# Design review: a minibinder against a Lahexavirus ATP-cone protein

The target is an ATP-cone domain-containing protein from Lahexavirus, or possibly one domain of it: MVEVVNKGFQEPFDINRIIESVQTAMENAGYQDLQDALQIALEVQSKVLDKDVVSTEVLLDLVMERLMDLGNVYILKSYLLKSLGVPG

The starting design is a 92-residue minibinder: MEFEEILEKIRDIIEENEKNVDKEAEEAEKEGLDADEFLNRFFQEGMKELRKVREKEKLSLPEYMQAMIFYFEAYEEFREKLKERLEERKKQ

The predicted pose of the binder on its target:
Amino acid sequence: MVEVVNKGFQEPFDINRIIESVQTAMENAGYQDLQDALQIALEVQSKVLDKDVVSTEVLLDLVMERLMDLGNVYILKSYLLKSLGVPG
Amino acid sequence: MEFEEILEKIRDIIEENEKNVDKEAEEAEKEGLDADEFLNRFFQEGMKELRKVREKEKLSLPEYMQAMIFYFEAYEEFREKLKERLEERKKQ
Repeated sequence: MVEVVNKGFQEPFDINRIIESVQTAMENAGYQDLQDALQIALEVQSKVLDKDVVSTEVLLDLVMERLMDLGNVYILKSYLLKSLGVPG
Repeated sequence: MEFEEILEKIRDIIEENEKNVDKEAEEAEKEGLDADEFLNRFFQEGMKELRKVREKEKLSLPEYMQAMIFYFEAYEEFREKLKERLEERKKQ
């Protein structure tokens, strides 16, 4: 089971956290498409499933790449601003 | 290369497209694209250039995210100009 390093602690990978973060970015951008959020999270999971440990930075990078491919500028912008700690 | 020089390179990409706004509007009309569809294609091409800059300059993830935010702000300025131009062309 892949573990995520968060502030020096390891936690189990939880796909629901990715789904929720993407869904929040979508809602802030005026979209509501749970199927796209699920698909992005599944693609991220598939890229880390065979690893023992991943960082939150790797997960962020993977989500960003999927949102860039999705092609909606406002979803990506919302996700980036939230990730940098800017209130959305 | 310094990070501020990288941001100026990104600005140059956008400024070149702004100089050609009439040509960009004509292309959008010829392809039958509405303004949002054309602008999304322009945005995607800019993201491809940002990926190239990240690889060449080996930007950290925070630097890359900041460059993307800078690009979004410049993109919004271009978006407003292009939408105004397309509306003007429809009235002619």

The site is almost entirely helical. Target L60, M64, M68, V73, L76, L80, L81 and L84 form a hydrophobic surface, accompanied by acidic E57, D61, E65 and D69 and by Y74 and K77. The binder meets it with helix 2, including F43, Q44, M47, R51 and R54, and helix 3, whose contacts run from L61 to R79.

Every structure and binding outcome here is computed, and none is measured. Each variant is built on and compared with the incumbent, the best design so far.

## F43M+R54E+F72W

For F43M+R54E+F72W, the model expects binding to fall. In the starting design, both phenylalanines rest against target V73 and L76, and binder R54 pairs with target D61. Glutamate could repel that aspartate, but the variant has no reliable pose to support an explanation.

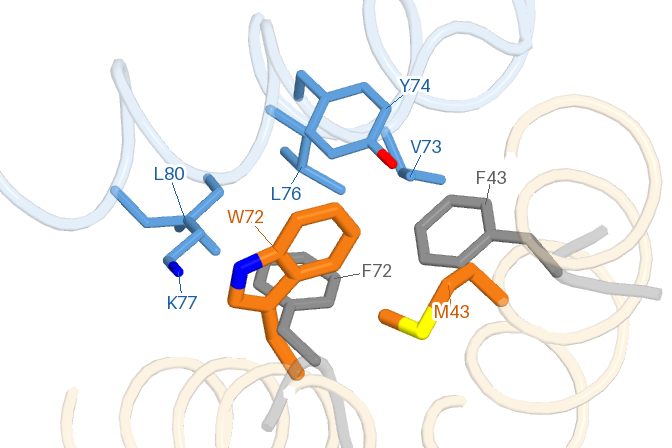
F72W and F43M, with old side chains gray and new ones orange, beside target V73, L76, K77 and L80 in blue. These views use one predicted model apiece and draw its polar contacts as dashes; the text counts only contacts that most of the models share.

## F43W+M68F+E76R

When F43W+M68F+E76R is introduced, predicted binding declines. Binder M68 originally fits among target M64, M68, L76 and L80. Larger, stiffer rings may crowd this patch, although the complex is too uncertain to show it.

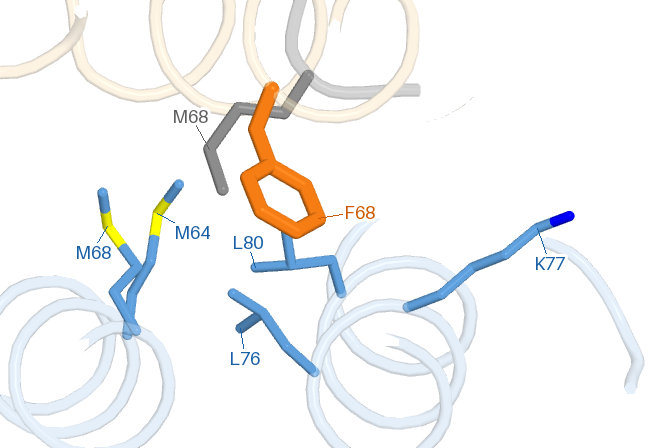
Binder M68F beside target M64, M68, L76 and L80.

## F72H+E76R

With F72H+E76R, the complex is predicted to form much less readily. Histidine offers a more polar ring where binder F72 meets target V73, L76 and L80, and arginine may bring a like charge toward target K77. Without a dependable pose, both explanations are tentative.

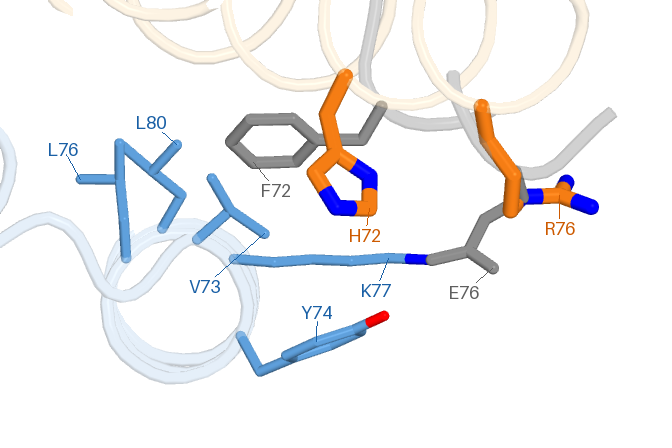
F72H and E76R beside target V73, Y74, L76 and K77.

## N40I+M65I+F72L

The predicted effect of N40I+M65I+F72L on binding is a large improvement, and this variant becomes the incumbent. Binder I65 keeps target L60, L80 and L84 while giving up M64 and S83. Binder L72 keeps target V73, L76 and K77 but leaves L80. Position 40 only grazes target G71, before and after.

Nearby, binder Q44 moves its hydrogen bond from the backbone of target M68 to that of D69. The more compact aliphatic side chains may seat helix 3 better, but no mutation can be credited alone.

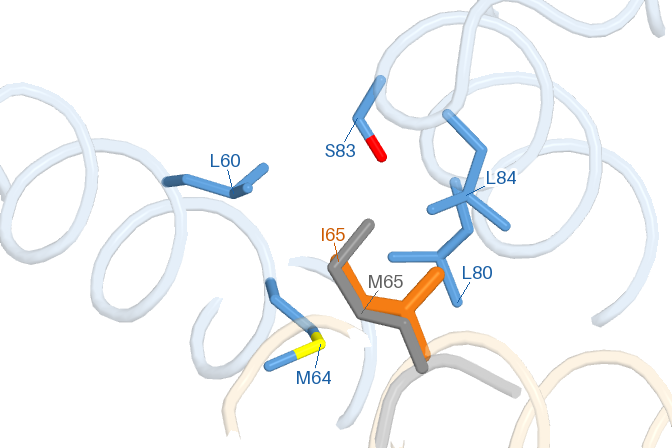
M65I beside target L60, M64, L80 and L84.

## I69N+L72I+R79K

For I69N+L72I+R79K, the model expects weaker binding. Binder I69 lies against target L80, L81 and L84, whereas N69 scarcely reaches the patch. Binder I72 keeps the leucine's partners, and K79 gains a hydrogen bond to target Y74. Lost hydrophobic packing at position 69 is a plausible cost.

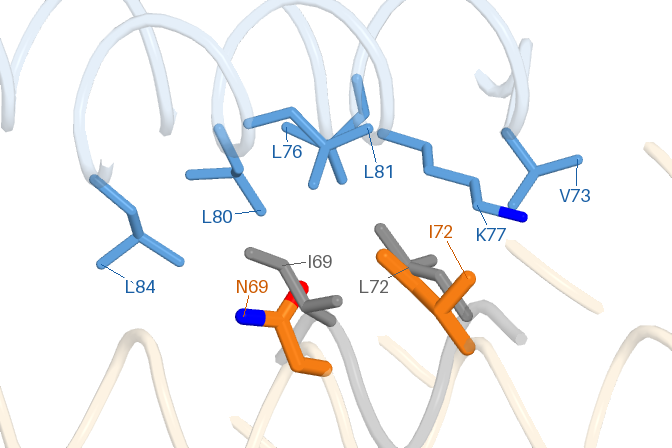
L72I and I69N beside target V73, L76, L80, L81 and L84.

## R54E+I65E+I69L

When R54E+I65E+I69L enters the incumbent, predicted binding declines sharply. Binder position 54 loses its salt bridge to target D61. The new glutamate at 65 hydrogen-bonds to target S83, but leaves L60 and sits against L80 and L84, probably a costly place for a charge. Binder L69 retains target L81 and trades L80 and L84 for K77.

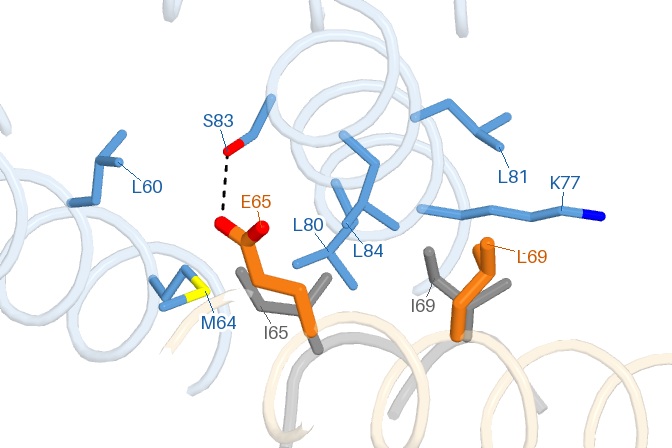
I65E and I69L beside target L60, L80, L81, S83 and L84.

## Y75W+E76Y+R79E

With Y75W+E76Y+R79E, the modelled complex forms far less readily. Binder W75 still meets target V73, and position 79 remains peripheral. Binder Y76 lies against target Y74 and K77 but cannot keep the glutamate's salt bridge to K77. That loss and the added aromatic bulk may both contribute.

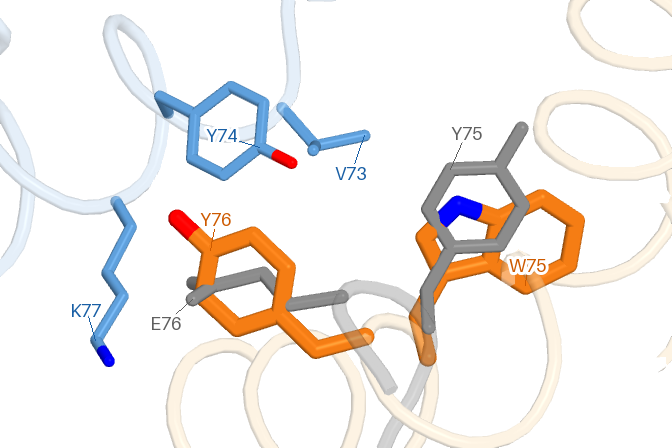
E76Y and Y75W beside target V73, Y74 and K77.

## F43L+Q44K+M68K

Judged against the incumbent, F43L+Q44K+M68K improves predicted binding, and all three mutations are carried forward. Binder K44 replaces a hydrogen bond to the target backbone with salt bridges to target E65 and D69, despite the nearby positive charge of target R66. Binder K68 pairs with target D61 while lying against L60 and L80. The smaller binder L43 keeps only target M68.

The pose shifts: binder R54 now pairs with target E57, and binder R51 lets go of target E65, M68 and D69. Lysine plausibly suits this boundary because its hydrocarbon stem can cover nonpolar residues while its tip reaches an acid.

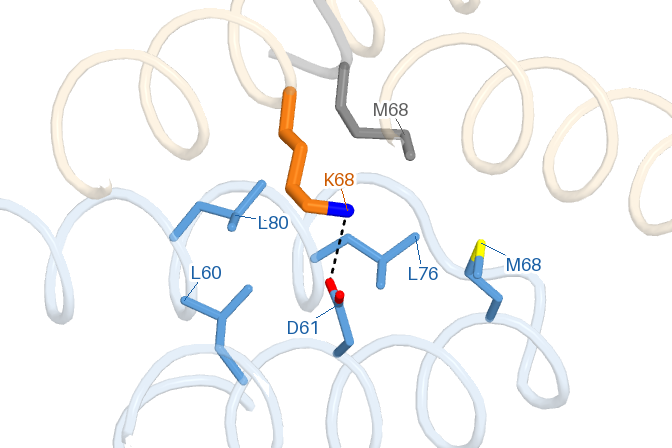
Binder M68K beside target L60, D61, M68 and L80.

## L72M+E73Y

For L72M+E73Y, binding is expected to fall. Binder M72 retains target V73 and L76 but loses K77, while Y73 only brushes target K77 and L81. Binder E76 also loses a hydrogen bond to target Y74. The new ring seems to offer little in return.

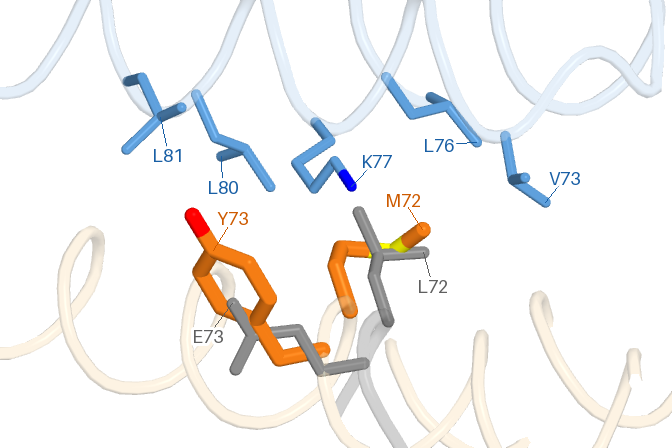
L72M and E73Y beside target V73, L76, K77 and L81.

## E63Q+I69L+E76D

When E63Q+I69L+E76D is introduced, predicted binding holds about steady, and the incumbent stays. Binder position 63 has no lasting target contact. Binder L69 keeps target L80 and L81, and D76 preserves the salt bridge to target K77, which binder E73 now joins. These conservative mutations appear to preserve the local chemistry.

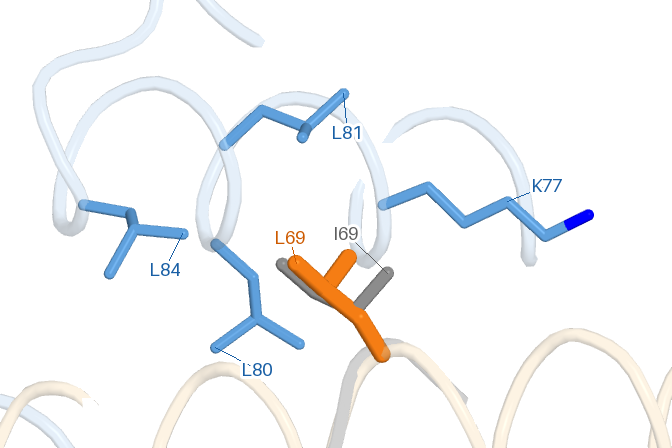
I69L beside target K77, L80, L81 and L84.

## K44E+I69R

With K44E+I69R, the complex is expected to form much less readily. Reversing the charge at binder position 44 removes the salt bridges to target E65 and D69. Binder R69 abandons target L80 and L81, and the pose moves. Both mutations look mismatched, one offering an acid to acids and the other a charge to leucines.

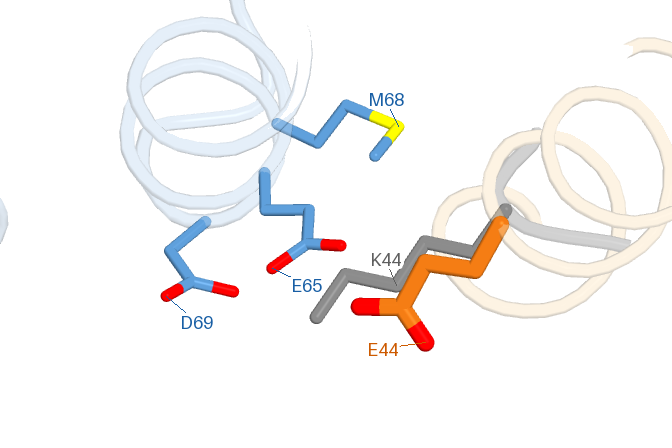
K44E beside target E65, M68 and D69.

## I13A+P62D

The computed effect of I13A+P62D on binding is an improvement, making this variant the incumbent. Binder position 13, in helix 1, has no stable target contact in either form. In helix 3, D62 rests against target L84, which proline only skims. An aspartate touching a leucine does little to explain the gain, which might instead arise within the binder's own fold.

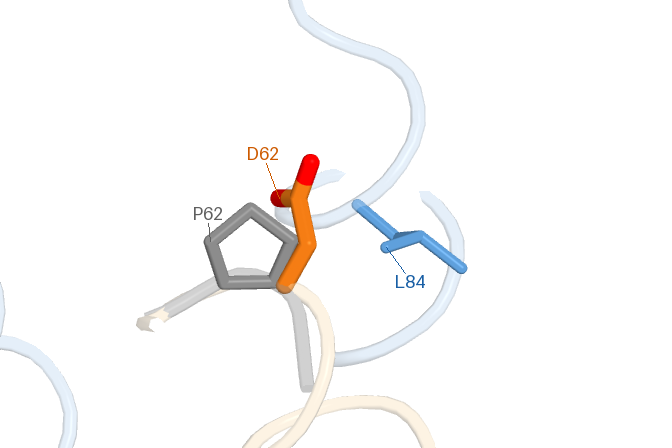
P62D beside target L84.

## R54Y+I65T+L72M

For R54Y+I65T+L72M, the model expects binding to fall steeply. Binder Y54 loses the salt bridge to target E57. The smaller, more polar T65 keeps target L84 but releases L60, L80 and S83. Binder M72 adds target V73 and L80, apparently too little to offset those losses.

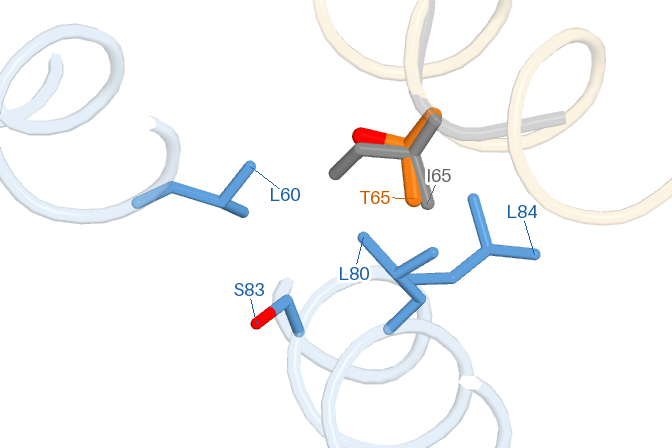
I65T beside target L60, L80, S83 and L84.

## L43M+R54K+E76M

When L43M+R54K+E76M is introduced, modelled binding declines. Binder M43 adds target L76, and K54 keeps the pairing with target E57. Binder M76 loses the salt bridge to target K77, though binder E73 forms one instead, and binder I40 leaves target D69. These exchanges point to no clear cause.

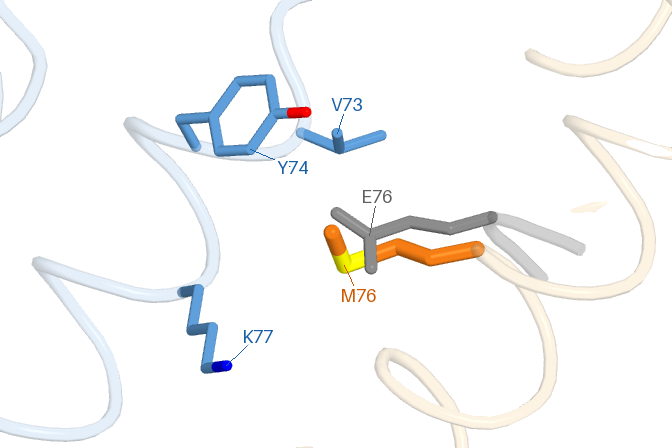
E76M beside target V73, Y74 and K77.

## M47Y+L61H+E76T

With M47Y+L61H+E76T, the predicted complex forms about as readily, so the incumbent remains. Binder Y47 reaches target M64 as well as M68, and H61 hydrogen-bonds to target E57. Binder T76 largely withdraws, leaving E73 to pair with target K77. Gains and losses may cancel, or each may matter little.

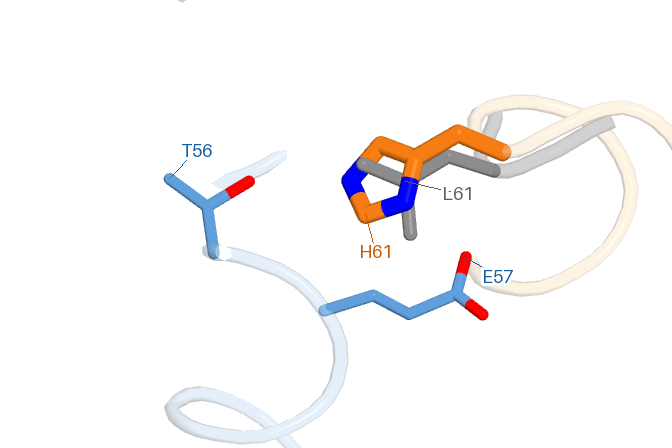
L61H beside target T56 and E57.

## I40A+Y64R+K68R

The effect of I40A+Y64R+K68R on predicted binding is a large reduction. Binder A40 loses its packing against target D69 and G71, and R64 gives up the tyrosine's hydrogen bond to target D61. Both new arginines pair with target E57, and R68 also with D61, but binder K44 loses its bridge to target E65. With binder R54 nearby, the arginines may be competing for the same acids.

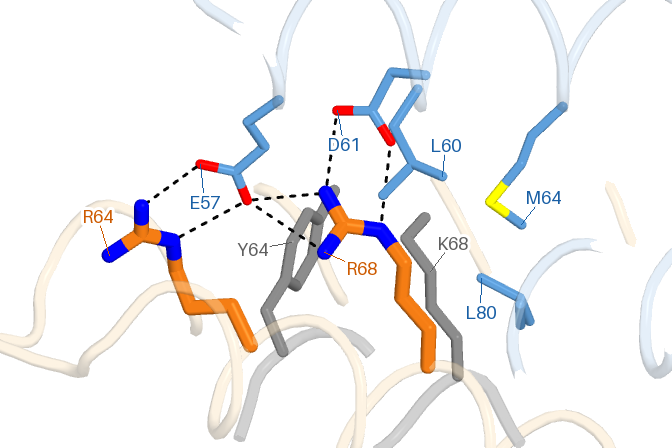
K68R and Y64R beside target E57, L60, D61 and M64.

## I65L+Q66L+L72W

For I65L+Q66L+L72W, the model expects much weaker binding. Binder L65 loses target L80, while L66 meets target L84 just as glutamine does. Binder W72 keeps target K77 but loses L76, and binder K44 parts from target E65. The bulky ring or the altered branching at 65 may unseat helix 3.

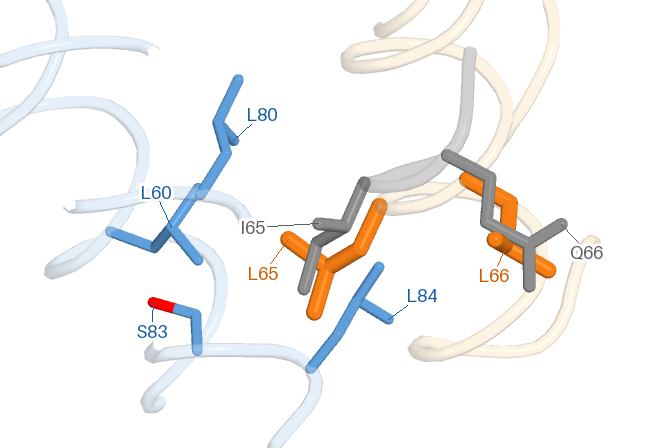
I65L and Q66L beside target L60, L80, S83 and L84.

## I13A+N40I+F43L+Q44K+P62D+M65I+M68K+F72L

The best design overall comes from the I13A+P62D variant: MEFEEILEKIRDAIEENEKNVDKEAEEAEKEGLDADEFLIRFLKEGMKELRKVREKEKLSLDEYIQAKIFYLEAYEEFREKLKERLEERKKQ

It is predicted to bind far better than the starting design, and its interface is modelled with confidence.

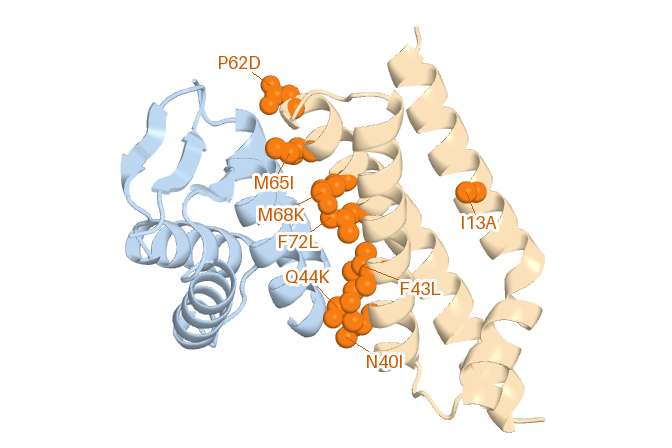
The final complex, with the target pale blue, the binder pale orange and side chains that differ from the start as orange spheres.

## What this target wants from a binder

The predictions favor compact hydrophobic side chains on helix 3, bordered by positive charges facing the target's acids. Every variant combines mutations, so preferences at single positions remain inferences.

The hydrophobic center is binder I65 against target L60, L80 and L84, binder I69 against target L80 and L81, and binder L72 against target L76 and K77. Leucine appears tolerable at 69. On helix 2, L43 and M47 cover target M68, with I40 against target D69 and G71.

Along the acidic edge, the favored pairings are binder K44 with target E65 and D69, binder R54 with target E57, and binder K68 and Y64 with target D61. Farther along helix 3, Y75 covers target V73 and E76 pairs with target K77, although variants with aspartate or threonine at 76 hold level.

The predictions argue against acids at binder positions 44 and 54, polar or charged residues at 65 and 69, tryptophan or histidine at 72, and arginines clustered at 64 and 68. Shape seems to matter alongside chemistry, since variants with leucine at 65, or isoleucine or methionine at 72, also fall behind. The favored design keeps the aliphatic center and the salt bridges along the acidic edge engaged together.